# Side-chain substitutions in a minibinder against a flavin reductase domain protein

The target was a bacterial FMN-binding flavin reductase domain protein. Its site combined a helix and adjoining loop bearing aromatic and charged residues, a neighbouring strand, the N-terminus, and an aromatic segment leading into the C-terminal tail.

Target sequence: MGLQKLITQYIPQGVYVITVRHGEKINGMTAAWVGQVSFKPRLLSVAIAPQRYTYELLKESGVFCINVLGEDQVDLARHFGFKSGRDENKFEGVPYLNALKGSPVLKVAIAYFECTVVSTCEAGDHVLFIGEVGDYAVQVEGAKPLIFRWNDYFGGVEA

Starting binder, 83 residues: GLPVKARPYRDPYDGREYLLVEFVDEDGETRAAAFRYDADENKFYRAHFMFDADDPEYEIRREEDGDEIRYYVTVRPRDDDRR

Predicted starting complex, target first:
């Protein structure tokens, strides 16, 4: 088993859709590298590669929203993860509302946390965006968060 | 080519067809990629997802034979693109 697969096995991550708005442009991108990095203030982080459309919008807006997916929402994770929002409306057929600072919130997400960026850190091939939690809510009480599992996205039979 | 695991996937939100691919490279690192199928061109386009890199070249062929769809996937190491 390769190192990256071992990392995902022994350092479990949730699965999230990161949503952003800049002006009239919106996007959502599936991400697993989300974590809490401070208690006072409450700071959450997300690692985003600079070539992603979400990166461009987030640099301009300074606001991102973490939409927490539930354990039965792997298809939604694939939907936001396998395509670029540069030329597509990923939100077509996916109901959303706006958080306090305008970030899209997926109506079916089990919870959301809208964050205002306070700092960034280059981390190899990603930039870590660190944001202070503002608007937040639980949208589906008692639901279990989706945990990243490699075989939800990769694998198969030998070709 | 390197041994490759693959499986098809259809996005229920928009009906798009993908091929999800995994292999272990020469250094023992697990590599993975997703490809969107374009039926009009009978071609695959790389979809970006988390850990996918552009280092190897993928050759993918899709064949329909009656009710069956078969995928043939080959991963070729990139030789001279390190600039």
């Amino acid at each position: 088993m390769g190192l990256q697969k071992l990392i995902t096995q022994y350092i479990p991550q949730g699965v999230y859709v990161i949503t952003v708005r800049h002006g009239e442009k919106i996007n959502g991108m599936t991400a697993a590298w989300v974590g809490q990095v401070s208690f006072k203030p409450r700071l959450l982080s997300v690692a985003i590669a600079p070539q992603r459309y979400t990166y461009e919008l987030l640099k301009e807006s300074g606001v991102f929203c973490i939409n927490v997916l539930g354990e039965d929402q792997v298809d939604l994770a694939r939907h936001f993860g396998f395509k670029s929002g540069r030329d597509e409306n990923k939100f077509e057929g996916v109901p959303y509302l706006n958080a306090l600072k305008g970030s899209p919130v997926l109506k079916v997400a089990i919870a959301y946390f809208e964050c205002t960026v306070v700092s960034t850190c280059e981390a190899g091939d990603h930039v870590l965006f660190i944001g202070e939690v503002g608007d937040y809510a639980v949208q589906v009480e008692g639901a279990k968060p989706l945990i990243f599992r490699w075989n939800d996205y990769f694998g198969g039979v030998e070709a | 080519g390197l041994p490759v695991k693959a499986r098809p996937y259809r996005d229920p939100y928009d009906g798009r067809e993908y091929l999800l691919v995994e292999f272990v490279d020469e250094d023992g690192e697990t590599r993975a990629a997703a490809f969107r199928y374009d039926a009009d061109e009978n071609k695959f386009y790389r979809a970006h997802f988390m850990f996918d890199a552009d280092d190897p070249e993928y050759e993918i062929r899709r064949e329909e034979d009656g009710d069956e769809i078969r995928y043939y996937v080959t991963v070729r190491p990139r030789d001279d693109d390190r600039r």

All structures and effects were predicted computationally, and none was measured in the laboratory. Each mutant was made from, and compared with, the best design so far, initially the starting binder. Substitutions always refer to the binder.

## 1. D14S and F51W

The loop substitutions D14S and F51W weakened the modelled interaction. Binder F51 had packed against target Q4, T8, W33, F148, W150 and F154, whereas the larger tryptophan retained only Q4 and W150. Target K83 also lost its salt bridges to binder positions 14 and 11. Either poorer aromatic fit or lost charge pairing could have been responsible.

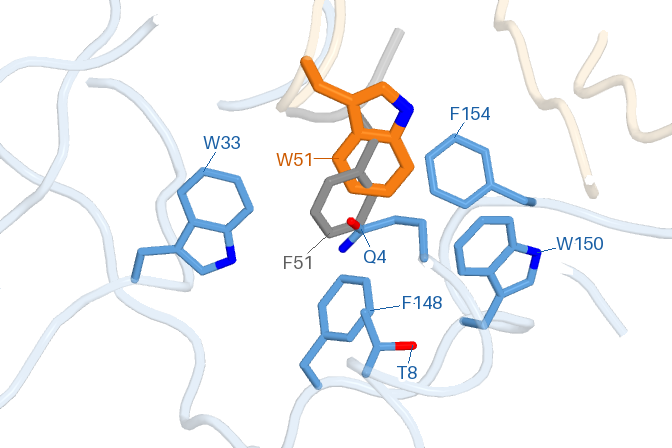
F51W is shown with target Q4, T8, W33, F148, W150 and F154, with the old side chain gray, the new one orange and target residues blue. In every panel, a dashed line is a polar contact in that particular model; the text goes by what most predictions agree on, which may be fewer bonds.

## 2. K5W and L20W

With K5W and L20W, the modelled interaction became far weaker. On the binder's first strand, K5 had lain along target G155–V157, and on the second, L20 had met target F82 and Y153. The mutant could not be placed reliably, so crowding by the bulky tryptophans remained only a possible explanation.

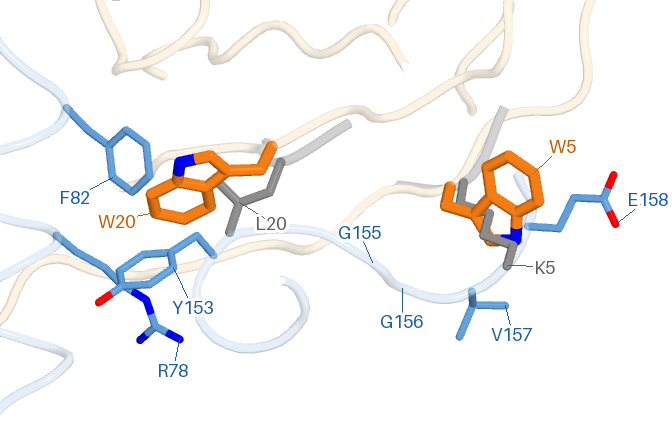
L20W and K5W are shown with target R78, F82, Y153 and G155–E158.

## 3. L20A and A32L

Combining L20A with A32L left the modelled interaction about the same. Binder A20 touched target F154 in place of F82 and Y153, while binder L32, on the third strand, still met target W150 and F154. Shrinking one nonpolar side chain may have offset enlarging the other. Neither was kept.

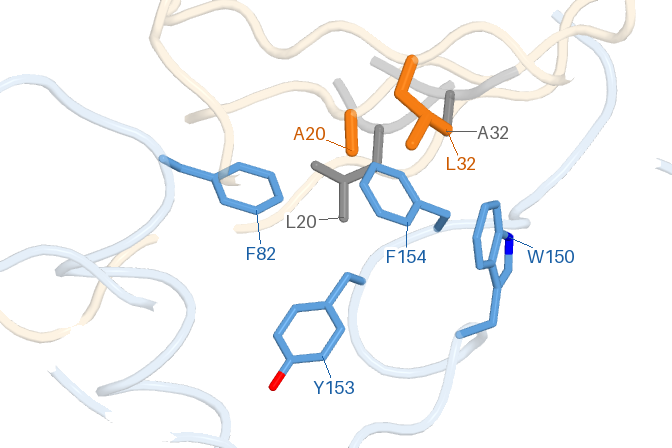
L20A and A32L appear beside target F82, W150, Y153 and F154.

## 4. Y13L and Y18L

The Y13L and Y18L mutant had a weaker modelled interaction. In a binder loop, L13 kept target L76 and H79 but no longer reached D75 or V94. Binder L18, on the second strand, still touched target F82, although binder Y9 lost that contact. Backbone hydrogen bonds from binder V4 and A6 to the target's tail also disappeared, suggesting that one or both rings had helped position the binder.

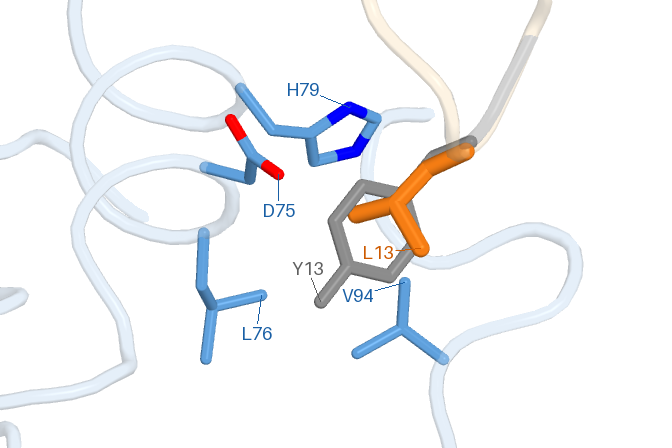
Y13L is shown with target D75, L76, H79 and V94.

## 5. Y9Q and E29Y

Y9Q together with E29Y greatly weakened the modelled interaction. Binder Y9, on the first strand, had hydrogen-bonded to target D75 and rested against R78 and F82. Binder E29, on the third, had bonded to the backbone of target L3. Loss of the ring at position 9 was a plausible cause, but no dependable arrangement emerged and the substitutions were not separated.

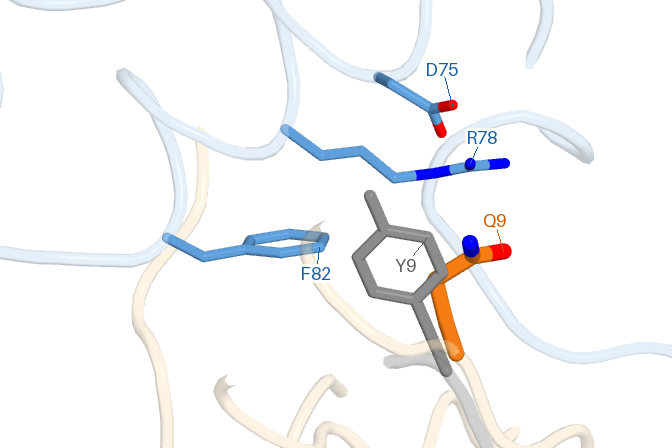
Y9Q is drawn with target D75, R78 and F82.

## 6. Y18L and M50N

The modelled interaction was weaker with Y18L and M50N. Binder loop residue M50 had contacted target A31, A32 and F148; the polar asparagine met M29 and A31 and bonded through its backbone to H126. Binder L18 retained target F82, but binder Y9 lost it, as in mutant 4. This recurrence suggested that Y18 supported the neighbouring ring, although Y18L was never tested alone.

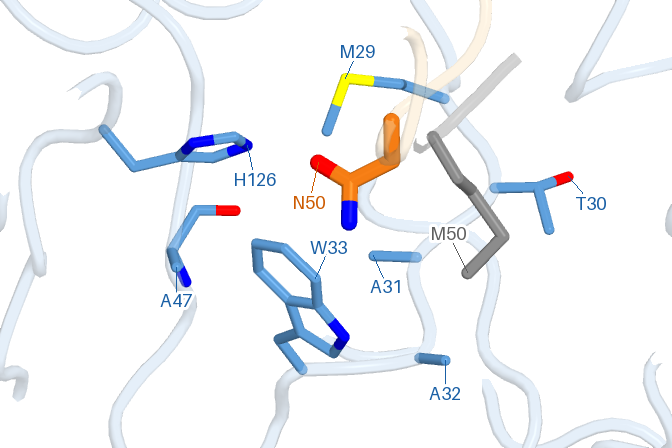
M50N is shown with target M29–W33, A47 and H126.

## 7. A34S and F49N

A34S and F49N made little difference to the modelled interaction and were not retained. Serine on the binder's third strand gave up contact with target F82. In the following loop, N49 kept target F82 and F154 but lost T30, G81 and Y153. New contacts from binder H48 to target R52 and K83 may have compensated for these losses and for lost backbone bonds to the tail.

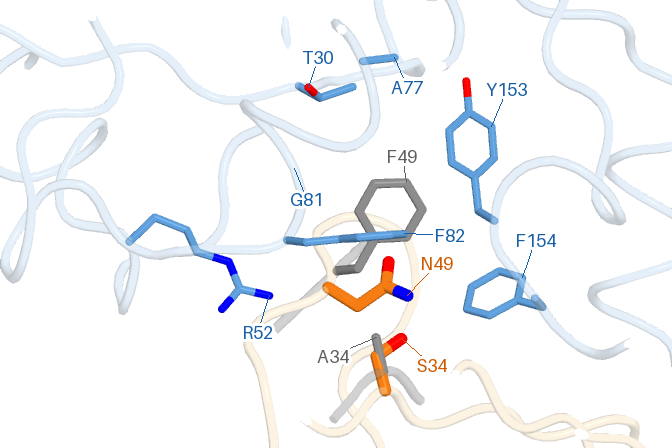
F49N and A34S appear with target T30, R52, G81, F82, Y153 and F154.

## 8. R7H and E29N

Introducing R7H and E29N made the modelled interaction weaker. On the binder's first strand, R7 had hydrogen-bonded to the backbone of target N151 and F154, whereas histidine simply lay against G156 and V157. Binder N29 lacked the glutamate's bond to target L3. The losses may have mattered in combination, but the contacts did not single out a cause.

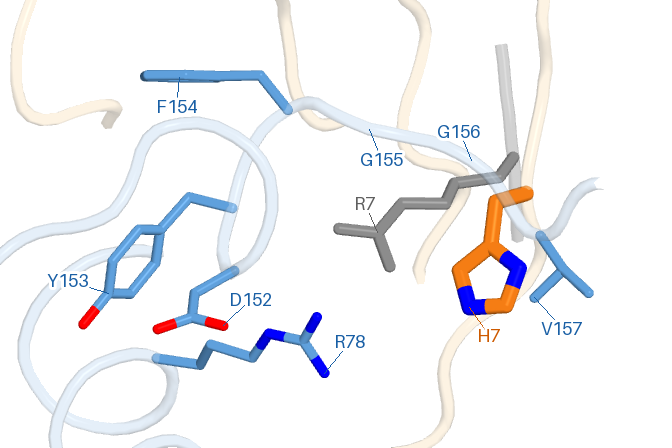
R7H is shown with target R78 and D152–V157.

## 9. D11L and Y18F

A much weaker modelled interaction followed from D11L and Y18F. Binder D11, on the first strand, had formed a hydrogen bond with target H79 and a salt bridge with K83, neither of which a leucine side chain can make. Binder position 18, previously against target F82, kept its ring but lost its hydroxyl. Removing these polar groups may have caused the decline, although the mutant's placement was too uncertain to inspect.

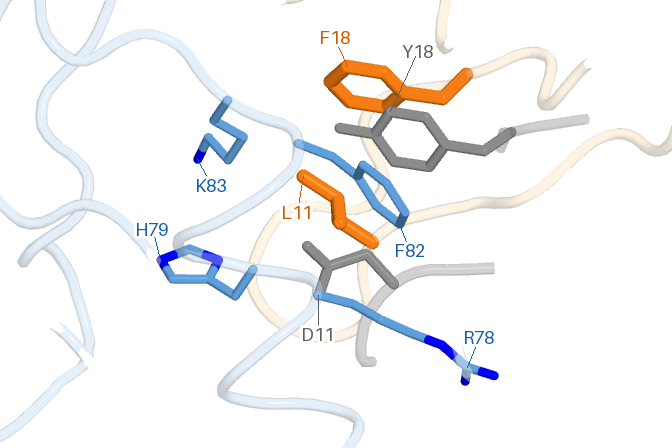
D11L and Y18F are drawn with target R78, H79, F82 and K83.

## 10. R16Q and A47G

After R16Q and A47G, the modelled interaction was essentially unchanged. On the binder's second strand, Q16 replaced a salt bridge to target E88 with a hydrogen bond. Binder loop residue G47 only grazed target F82, while binder H48 and F49 gained hydrogen bonds to target R52, perhaps balancing the losses. The starting binder remained the best design so far.

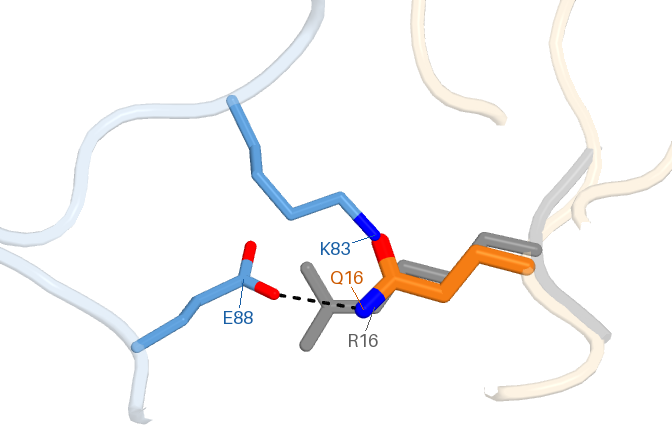
R16Q is shown beside target K83 and E88.

## 11. L20G and Y72D

L20G and Y72D strengthened the modelled interaction, and this mutant became the best design so far. Glycine largely gave up the leucine's packing against target F82 and Y153. On the binder's sixth strand, D72 brushed target A159, where tyrosine had made no consistent contact.

Backbone hydrogen bonds formed between binder A6 and target G155 and between binder V73 and target A159. Binder R7 was also no longer close to the like-charged target R78, although binder Y9 lost its bond to target D75. The gain may thus have come indirectly, through better pairing with the tail, and could not be assigned to either substitution alone.

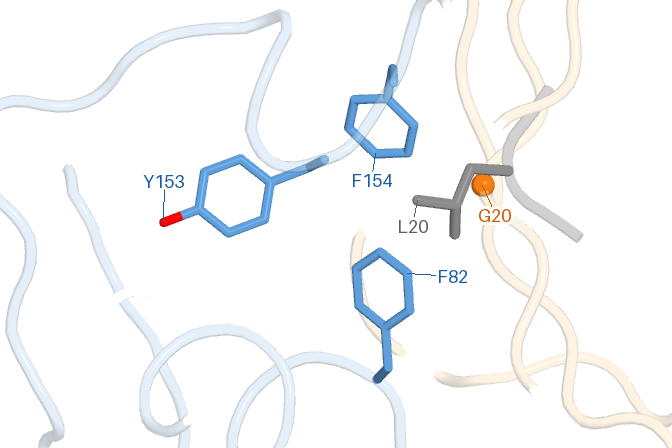
L20G is shown with target F82, Y153 and F154.

## 12. A6V and P12A

Adding A6V and P12A had no appreciable effect on the modelled interaction, and neither was carried forward. On the binder's first strand, V6 preserved the backbone bonds to target G155 and V157, as expected of main-chain contacts. It also touched target A159, which lost its bond to binder V73. Binder loop residue A12 met target D75 as proline had.

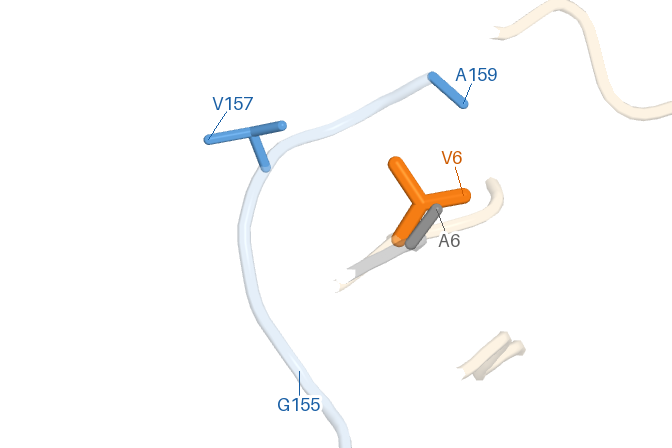
A6V appears with target G155, V157 and A159.

## 13. R7I and Y9F

The modelled interaction held steady with R7I and Y9F, which were not kept. Binder I7 touched target F154 without the arginine's hydrogen bonds, and binder F9 preserved the packing against target R78 and F82. Taken with mutant 5, this suggested that the ring at position 9 mattered more than its hydroxyl.

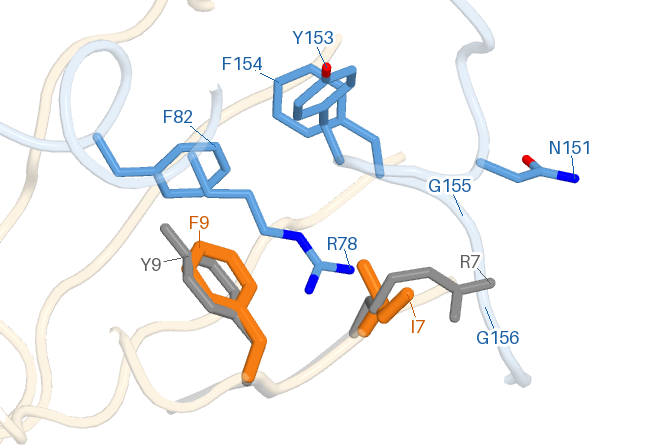
R7I and Y9F are shown with target R78, F82, N151 and Y153–G156.

## 14. Y13F and E29D

Y13F and E29D gave a modelled interaction of similar strength and were set aside. Binder F13 retained target D75, L76 and H79, losing only V94. The shorter binder D29 no longer bonded to the backbone of target L3 and Q4. Both the hydroxyl and these N-terminal bonds appeared dispensable here.

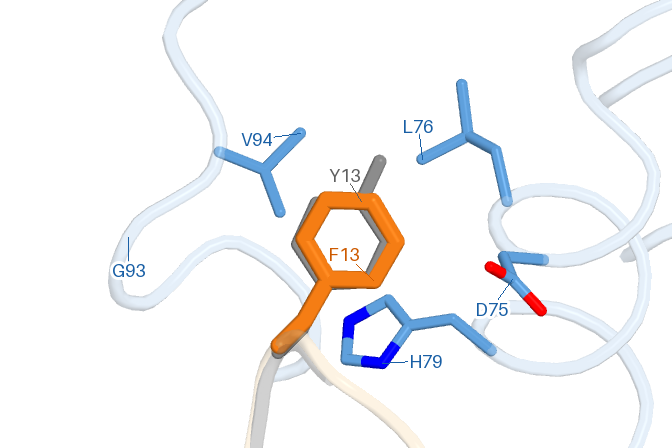
Y13F is drawn with target D75, L76, H79, G93 and V94.

## 15. L19K and A32E

With L19K and A32E, the modelled interaction weakened sharply, and no reliable complex was predicted. Binder A32 had sat against target W150 and F154, where leucine had been tolerated but a carboxylate would probably be costly to bury. Binder L19, on the second strand, had no stable target contact, though lysine there might have disturbed the binder's own fold.

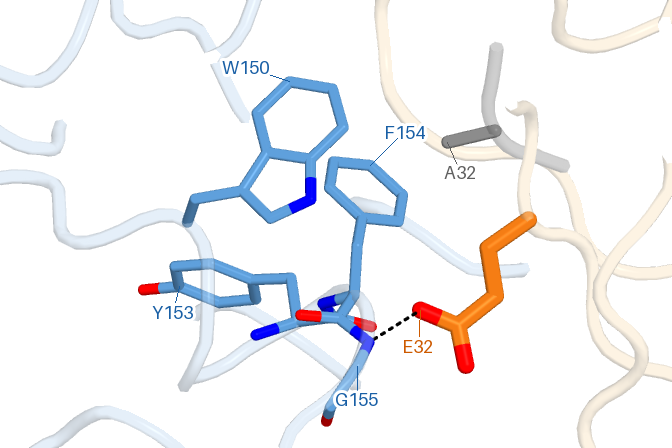
A32E is shown with target W150, Y153, F154 and G155.

## 16. A47G and H48E

The adjacent loop substitutions A47G and H48E made the modelled interaction stronger, giving a new best design so far. Binder H48 had made only a backbone hydrogen bond to target R52. Glutamate formed a salt bridge with target K90 and hydrogen bonds to N27 and the backbone of Y53, T54 and G85. It also packed against target M29, R52 and S84, while its main chain paired with G81 and K83.

A lysine and backbone amides are well suited to holding a carboxylate. Because A47G had brought no gain in mutant 10, E48 was the likelier contributor, although glycine, which gave up close packing on target F82, may have let the loop settle into place.

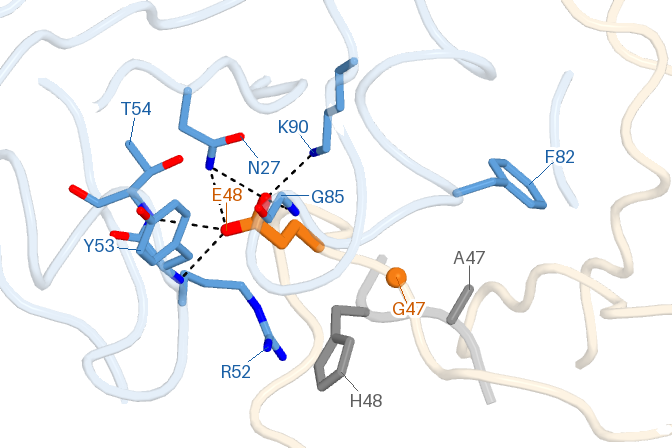
H48E and A47G appear with target N27, R52, Y53, T54, F82, G85 and K90.

## 17. R7Q and D52N

R7Q and D52N left the modelled interaction roughly as it was and were not adopted. Binder Q7 touched target G156 but lost the bonds to N151 and F154. In the binder loop, N52 kept a backbone bond to target R52 without the salt bridge. Neither charge seemed essential.

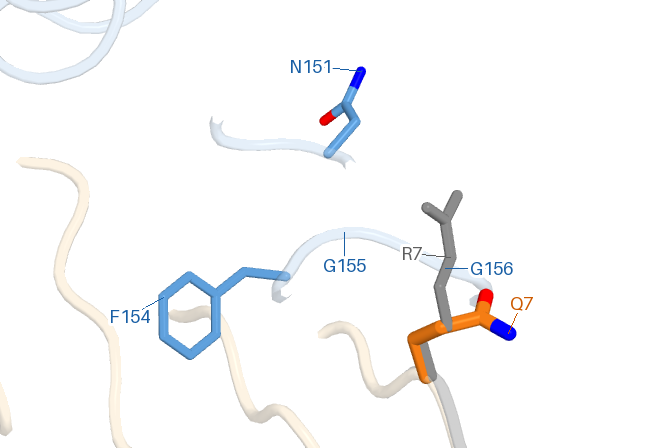
R7Q is shown with target N151, F154, G155 and G156.

## Final design and what the predictions favored

The best design overall was mutant 16, carrying L20G, A47G, H48E and Y72D. Its modelled interaction was far stronger than that of the starting binder, and its interface was predicted with confidence.

Final sequence: GLPVKARPYRDPYDGREYLGVEFVDEDGETRAAAFRYDADENKFYRGEFMFDADDPEYEIRREEDGDEIRYDVTVRPRDDDRR

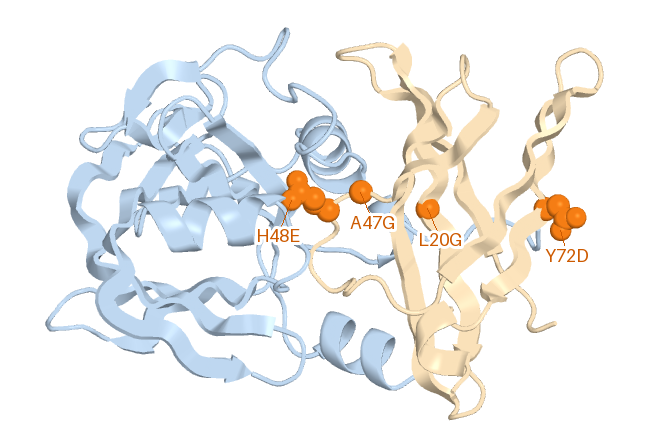
The final complex is shown with the target pale blue, the binder pale orange and side chains that differ from the start as orange spheres.

Because substitutions came in pairs, preferences at single positions remained inferences. The predictions favored glutamate at binder position 48, beside a glycine, reaching the polar pocket around target N27, T54, G85 and K90. They also favored a small residue at binder position 20, accompanied by D72, and backbone pairing of binder positions 4, 6 and 73 with the target's tail.

Around target D75–F82, the preferred binder presented aromatic rings at positions 9, 13 and 18, with aspartates at 11 and 14 facing target H79 and K83. Target W150 and F154 were best met by a nonpolar binder residue at 32 and phenylalanine at 51, next to M50. Binder positions 6, 12, 16, 34, 49 and 52 tolerated the replacements tried, while 7 and 29 tolerated some. The predictions disfavored pairs that put tryptophan at binder positions 5, 20 or 51, removed the rings at 9, 13 or 18, made position 11 hydrophobic, or introduced charge at 19 and 32.